This site asks a small binder to cover exposed hydrophobic side chains while also satisfying charged groups and a glycine-rich loop whose backbone lies open to solvent. Burying the former usually pays, but burying the latter without a hydrogen-bonding partner carries a cost. The target was a pyruvate/ketoisovalerate oxidoreductase catalytic domain-containing protein from Olavius sp. associated proteobacterium Delta 1.

Target sequence: MIEISFNGRGGQGVVIASQILGTAFFKAGYYPQCYSVFGGERRGAPLASFLRVDNQKILLKCEIKHPNELLCFDDSLFDPQEVRAQLLPGGSILINTRKGPEVFSDLARDFKVGIIDGLAVSHNVGLGGFFNTIMVGAYGAFTGNIGLDPIVEAVMEMAPVKPELNADGSRAAFEGVTIVEPTNPTGGAHG

Starting binder, 63 residues: DKRISLNFLGPKDEGDPWKQFRELLRELADKYSEEEVKKILKKEFKKFILPDDVDFFVDMYFA

Backbone model:
């Protein structure tokens, strides 16, 4: 069973991104379960959406407390202490960020860490900063849990606006993920 | 104030507010200003779609 947390803010398309990915898994022959938790009523408040995926129907109704995969849509919400408390040991995190991979090298000692500049990818494909479907495409490339074709199909079916352009964003994301190298524990000598 | 919404989603027709949202957005955009479109869609989808996400998609439509 895969348990995924989608962390971001209201207005970043986080909820539909989780539903699109769930739909993509369904099209790929899996059984998804999706729900969202809201952090407040003010604009841009933190929120999380959650997705369970299994090869059989899911009967669980409890909250996901320790996902094995985490998508961070907004690096202003990124806190490595919170990641270590939430993410299952040995888990994976994908971060939407313009920061370089060196910022995350310490976290990469404990988790598989991927980064993508979703804003840059969105501009390059003509989405103008709307990056939610780019995060969905990046997830597929980063984890290998699902291929590009079911992701594109789900985006084309579900994206409320500009579905073809959003599908282009998901495709471009497959080449946009950087895997972060962990910090060298011995201080790394080089000649 | 915490709110938890448990949605059991597959790509199914029942309770798919995004399909309804897309159709209504297209209809309203031909008739109303961006601000009026946002106001109407926030009211119609208040139980299913966050107001900020309405803004997100209307902004994308008019961009």
């Amino acid at each position: 069973m895969i348990e995924i947390s989608f962390n971001g803010r209201g207005g970043q398309g986080v909820v539909i991104a989780s539903q699109i990915l769930g739909t993509a898994f369904f099209k790929a022959g899996y059984y998804p379960q999706c729900y969202s938790v809201f952090g407040g009523e003010r604009r841009g408040a933190p929120l999380a959406s959650f997705l369970r995926v299994d090869n059989q129907k899911i009967l669980l109704k409890c909250e996901i407390k320790h996902p094995n995969e985490l998508l961070c849509f907004d690096d202003s919400l990124f806190d490595p202490q919170e990641v270590r408390a939430q993410l299952l040991p040995g888990g994976s995190i994908l971060i939407n960020t313009r920061k370089g991979p060196e910022v995350f090298s310490d976290l990469a000692r404990d988790f598989k860490v991927g980064i993508i500049d979703g804003l840059a990818v969105s501009h390059n494909v003509g989405l103008g900063g709307f990056f939610n479907t780019i995060m969905v495409g990046a997830y597929g490339a980063f984890t290998g849990n699902i291929g590009l074709d079911p992701i594109v199909e789900a985006v084309m079916e579900m994206a409320p606006v500009k579905p073809e352009l959003n599908a282009d964003g998901s495709r471009a994301a497959f080449e946009g993920v950087t895997i972060v190298e962990p910090t060298n524990p011995t201080g790394g000598a080089h000649g | 104030d915490k709110r938890i919404s448990l949605n059991f989603l597959g790509p199914k027709d029942e309770g798919d507010p995004w399909k309804q949202f897309r159709e209504l957005l297209r209809e309203l955009a031909d008739k109303y200003s961006e601000e009026e479109v946002k106001k109407i869609l926030k009211k119609e989808f208040k139980k299913f779609i966050l107001p900020d996400d309405v803004d997100f998609f209307v902004d994308m439509y008019f961009a």

All structures and outcomes here were computed, with each predicted complex judged at its interface, and none was measured.

Initially, the binder's first helix lay against target Ile16, Gln19, Thr23 and Pro160. Its third helix ran from the target's Gly10–Gly13 loop and Arg43 to Phe130 and Val161. Every replacement below was made in the binder.

## Trial 1: L9Y and Y61E

This pair was predicted to be strongly deleterious relative to the start, and the variant could not be placed reliably. Binder Leu9, in a loop, had made no persistent contact, while Tyr61 in the third helix had rested against target Val161. A charge beside that valine may have been costly, but the bulkier loop residue could also have been responsible.

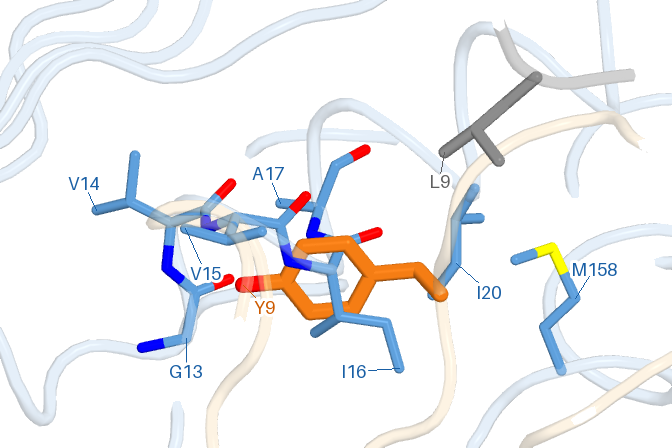
L9Y laid onto the earlier pose near target Val15, Ile16 and Met158, with the old side chain gray, the new one orange and target residues blue. These views use one predicted model apiece and draw its polar contacts as dashes; only those that persist from model to model count as bonds in the text.

## Trial 2: W18M and M60Q

These replacements were predicted to be neutral and were not kept. In the first helix, Met18 retained the tryptophan's contact with target Pro160 but lost Ile16 and the hydrogen bond to Gln19. Gln60 preserved the methionine's contacts with target Phe130, Val161 and Lys162, and its amide added a hydrogen bond to Asn166. Gain and loss may have cancelled.

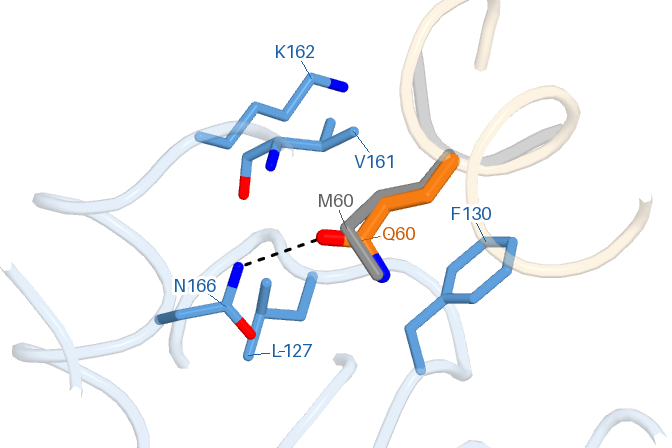
M60Q among target Phe130, Val161, Lys162 and Asn166.

## Trial 3: G10D and D52L

By the model, this variant was about as likely to bind as the start, which stayed the running best. Binder position 10 made no lasting contact either way. Leu52 gave up the aspartate's salt bridge to target Arg43 and hydrogen bond to the Gly44 backbone, lying instead against Gly10, Arg42 and Arg43. New contacts from binder Leu9 to target Gly22 and Pro32 perhaps compensated.

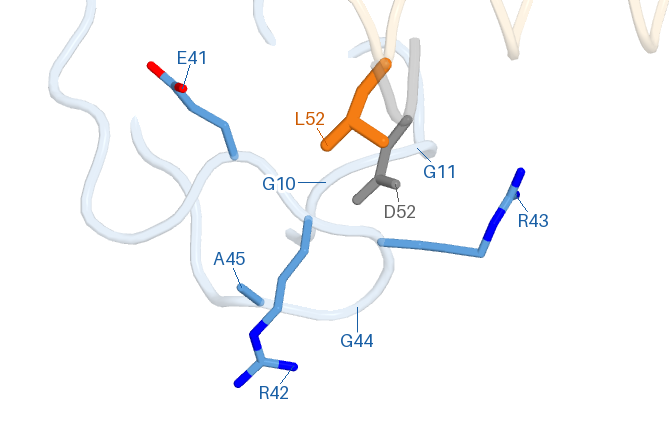
D52L beside target Gly10, Arg42, Arg43 and Gly44.

## Trial 4: R22L and M60Y

Binding became far less likely, by the model, and no dependable pose emerged. Binder Arg22 had reached from the first helix to hydrogen-bond with the backbone of target Glu157, which a leucine side chain cannot do. Tyrosine may also have been too rigid for Met60's place against target Phe130 and Val161. The two effects could not be separated.

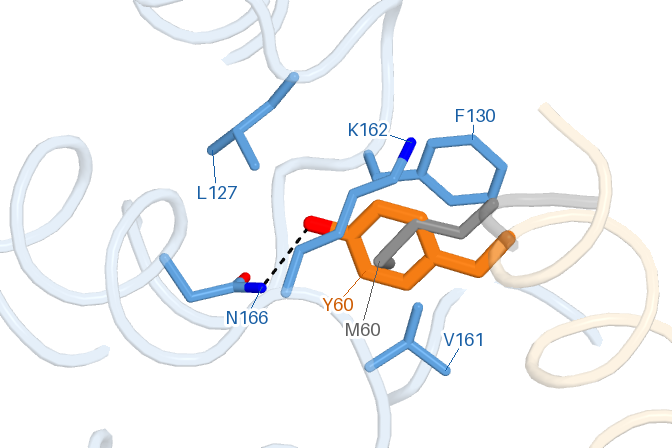
M60Y with target Phe130, Val161 and Lys162.

## Trial 5: D1H and D59K

The prediction was neutral, so the running best was unchanged. Binder Asp1 had only grazed the target, and histidine found no stable partner. Lys59 kept the aspartate's contact with target Phe130 while bringing a positive charge near Arg43. Any repulsion was apparently tolerable, perhaps because a flexible lysine can turn toward solvent.

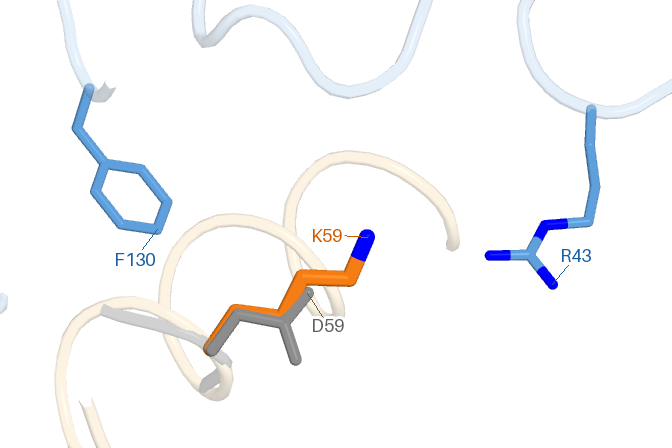
D59K near target Arg43 and Phe130.

## Trial 6: F8Y and F21W

Together these were predicted to be deleterious and were discarded. Binder Phe8 had touched target Pro32, but tyrosine drew away from the surface. Trp21 stayed against target Pro160 and added a hydrogen bond to its backbone. However, the hydrogen bonds from binder Trp18, Arg22 and Asp53 to target Gln19, Glu157 and Gly11 disappeared, suggesting a shift that the new contacts did not repay.

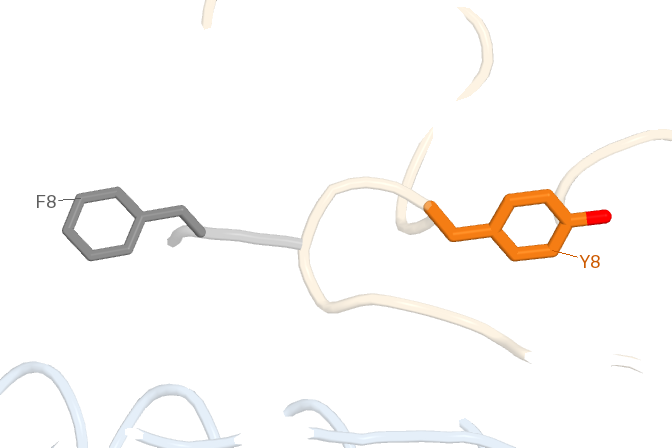
F8Y, with the old binder laid onto the new pose and no target residue close enough to draw.

## Trial 7: E14L and D59E

The model predicted a benefit, and this variant became the running best. Binder Glu14, in the first helix, had lacked a regular partner, whereas leucine settled against target Gln19, Gly22 and Pro32. Nearby, binder Leu6 gained target Glu63, and Phe8 gained Tyr35 and Lys61. Since Glu59 simply kept the contact with target Phe130, hydrophobic filling by Leu14 seemed the likelier cause, though it was not tested alone.

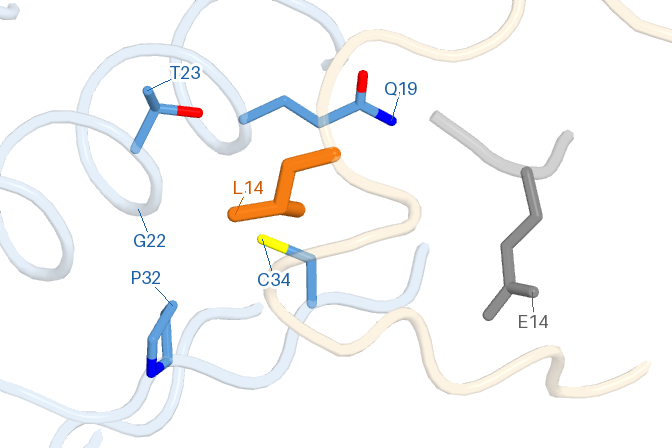
E14L near target Gln19, Gly22 and Pro32, with the old binder laid onto the new pose.

## Trial 8: R3F and W18M

A strongly deleterious effect was predicted, and the pair was dropped. In the running best, binder Arg3 touched target Val37 and formed a salt bridge with Glu63; phenylalanine met only Gly39. Met18 held target Ile16 but lost Pro160 and the Gln19 hydrogen bond. Because W18M had been tolerated in trial 2, its cost probably depended on the accompanying replacements.

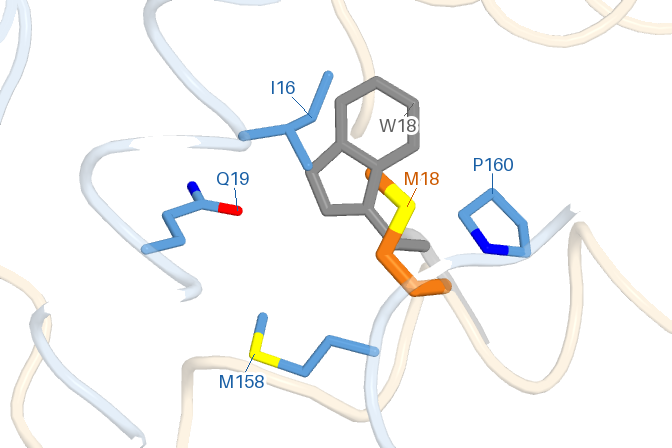
W18M among target Ile16, Gln19, Met158 and Pro160.

## Trial 9: L6V and L14V

With both leucines shortened, the design was much less likely to bind, by the model, and was set aside. Val6 merely brushed the target strand, where leucine had met Tyr35 and Glu63. Val14 no longer reached target Gln19, Gly22 or Pro32, and binder Phe8 lost Tyr35, Lys61 and Cys62. Hydrophobicity alone seemed insufficient here without leucine's reach.

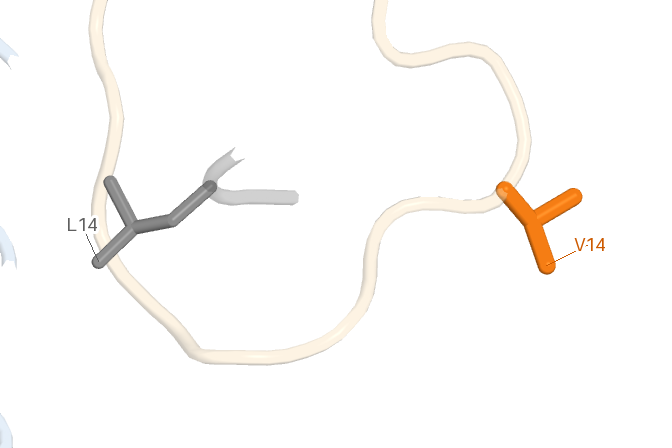
L14V, with the old binder laid onto the new pose and no target residue near enough to show.

## Trial 10: F56A and F57M

These third-helix replacements were predicted to be beneficial and were carried forward. Phe56 had spanned target Gly11, Gln12, Phe130 and Asn132, while alanine touched only Gly11. Met57 kept target Pro160 but released Ile16 and Val161, and binder Ser5 gained target Phe38. The contacts did not readily explain the improvement, though removing two rigid rings may have eased the helix's fit against the glycine-rich loop.

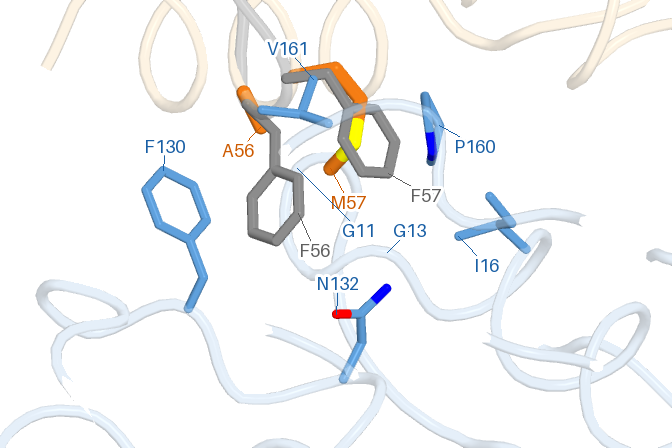
F56A and F57M near target Gly11, Ile16, Phe130 and Pro160.

## Trial 11: D1E and L50Y

This variant was less likely to bind than the running best, by the model, and was not retained. Binder position 1 stayed disengaged. Leu50, in the loop before the third helix, had touched target Phe38; tyrosine added Gly10, Leu47 and hydrogen bonds to the Gly40 and Arg42 backbones. These richer contacts left the decline unexplained.

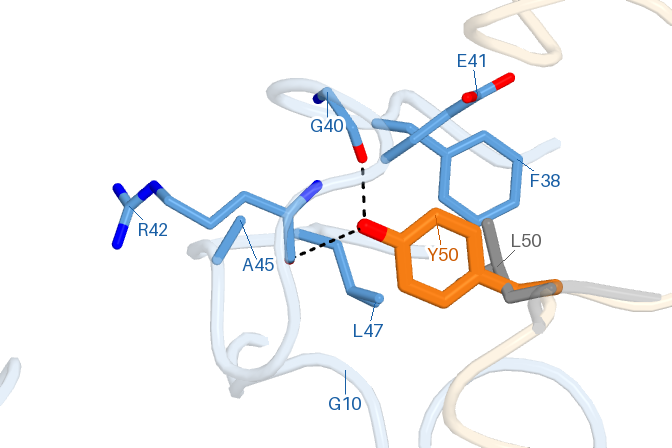
L50Y among target Gly10, Phe38, Gly40, Arg42 and Leu47.

## Trial 12: D1G and F8V

The predicted effect was deleterious, leaving the running best in place. Binder Gly1 only skimmed target Gly39, where aspartate had made no regular contact. Val8 retained target Gln33 and Tyr35 but fell short of Lys61 and Cys62, which phenylalanine had reached. The ring probably mattered because it bridged these neighboring stretches of the target.

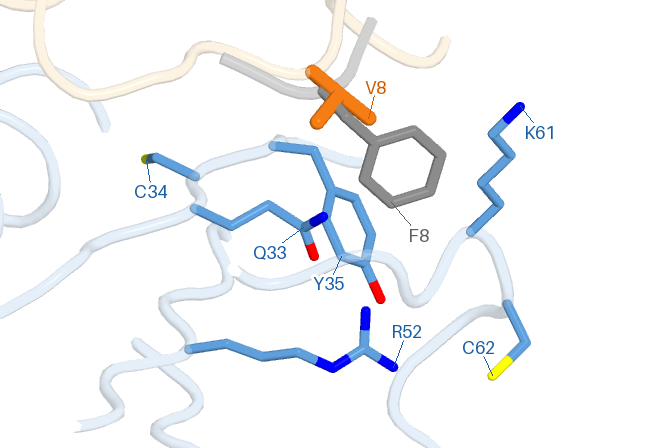
F8V against target Gln33, Tyr35, Lys61 and Cys62.

## Trial 13: D52L and A56F

The model predicted this combination to be deleterious, and it was dropped. Leu52 again forfeited the salt bridge to target Arg43 and the Gly44 hydrogen bond. Phe56 spread beyond Gly11 to target Gln12, Gly13, Ile16, Phe130 and Asn132, but binder Asp53 lost its hydrogen bond to Gly11, and Lys19 its salt bridge to target Glu157. The added nonpolar contact apparently did not cover these polar losses.

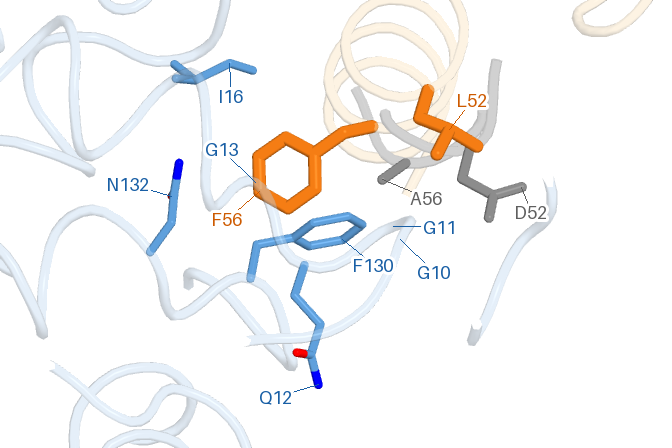
D52L and A56F beside target Gly10–Gly13, Ile16 and Phe130.

## Trial 14: W18A and D53S

By the model, this pair made binding far less likely, and it was discarded without yielding a credible pose. Alanine removed the indole that had lain against target Ile16 and Pro160 and hydrogen-bonded to Gln19. Serine removed the carboxylate that had engaged the target's Gly11 backbone. Either loss could have unseated a helix.

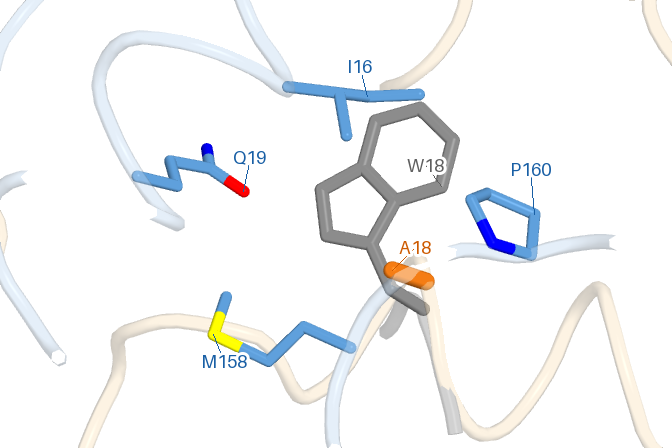
W18A with target Ile16, Gln19, Met158 and Pro160.

## Trial 15: P11F and D52L

These replacements were predicted to be strongly deleterious and were not kept. Phe11, at the start of the first helix, met target Phe26 and Pro32 as proline had, but binder Phe8 lost target Tyr35 and Lys61. Leu52 again exchanged polar bonds for nonpolar contact around target Arg43. As D52L had appeared in a neutral variant, disturbance of the binder's loop by P11F plausibly contributed.

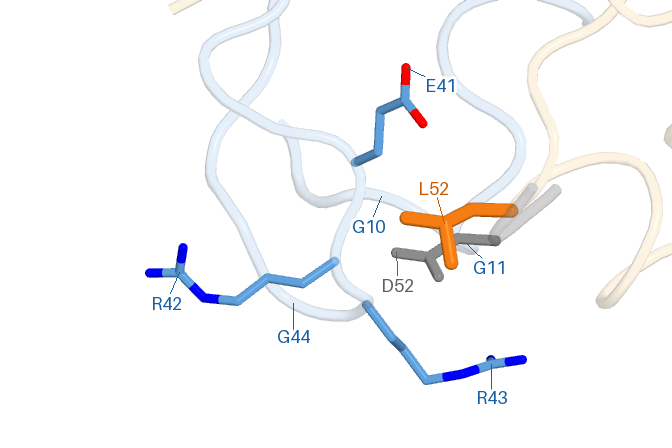
D52L near target Gly10 and Glu41–Gly44.

## Trial 16: R3K and G15V

The predicted effect was beneficial, and this design became the running best. Binder Arg3 by now only grazed target Phe38, and lysine made no sustained contact. Gly15 had scarcely reached the target, whereas valine fitted against Thr23, Glu157 and Met158. Binder Trp18 also gained Met158, although Leu14 lost target Pro32. Filling the gap left by glycine was the most plausible source of the gain.

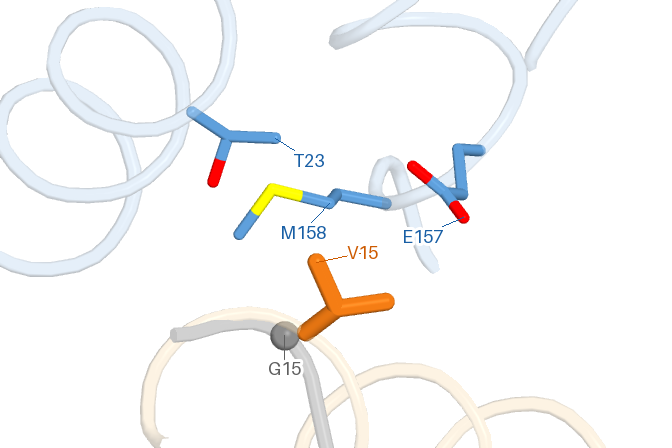
G15V against target Thr23, Glu157 and Met158.

## Trial 17: D53S and A56F

This variant was far less likely to bind, by the model, and the running best stood. Asp53 had hydrogen-bonded to the backbones of target Gly11 and Gly13; serine only touched Ile16. Phe56 regained its broad footprint from target Gly11 to Phe130 and Asn132, while binder Asp52 lost its hydrogen bond to Gly44. The loop appeared better served by a carboxylate than by aromatic bulk.

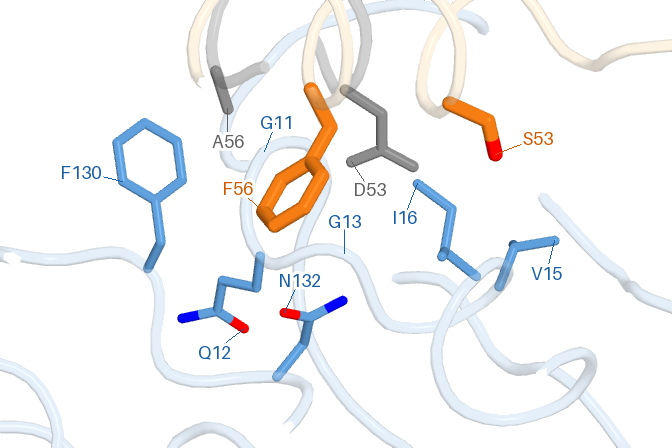
D53S and A56F by target Gly11–Gly13, Ile16 and Phe130.

## Trial 18: L9N and L25R

A large deleterious effect was predicted, with no trustworthy placement, and neither replacement was kept. Binder Leu9 had formed a backbone-to-backbone hydrogen bond with target Cys34, and Leu25 in the first helix had only brushed target Pro160 and Val161. Asparagine may have altered the loop's shape, or arginine may have disturbed the binder's own packing; without a pose, both remained guesses.

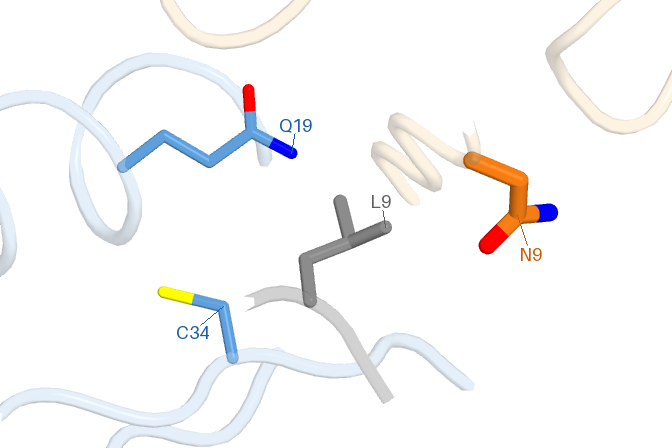
L9N laid onto the earlier pose near target Gln19 and Cys34.

## What the target wants

The best design overall came from trial 16 and carried R3K, E14L, G15V, F56A, F57M and D59E. It had a confidently predicted interface and was far more likely to bind than the start, by the model.

Final binder: DKKISLNFLGPKDLVDPWKQFRELLRELADKYSEEEVKKILKKEFKKFILPDDVDAMVEMYFA

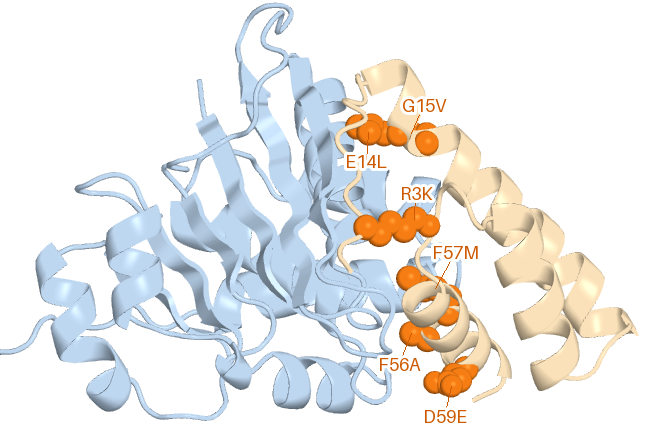
The final complex, with the target pale blue, the binder pale orange and side chains that differ from the start as orange spheres.

Because replacements came in pairs, preferences at single positions remained inferences. In the binder's opening loop, the predictions favored Leu6 and Phe8 reaching across target Tyr35, with the Leu9 backbone bonded to Cys34. Along the first helix they favored Pro11 against target Phe26, a leucine-sized hydrophobe at 14 beside Gly22, and valine at 15 against Thr23 and Met158. Trp18 combined nonpolar contact with a hydrogen bond to target Gln19, while binder Lys19 paired with target Glu157 and Arg22 bonded to the surrounding backbone.

On the third helix, the predictions favored carboxylates at 52 and 53 for the target's glycine backbones, with binder Asp55 and Glu59 forming salt bridges to target Arg43. They preferred a small residue at 56 together with flexible Met57, and left Met60 and Tyr61 covering target Val161.

The predictions argued against shortening the hydrophobes at binder positions 6, 8 and 14, stripping Trp18 or Asp53 of their bonding groups, and placing large rings at 50 or 56 beside the target's glycine-rich loop, even when those rings added contacts.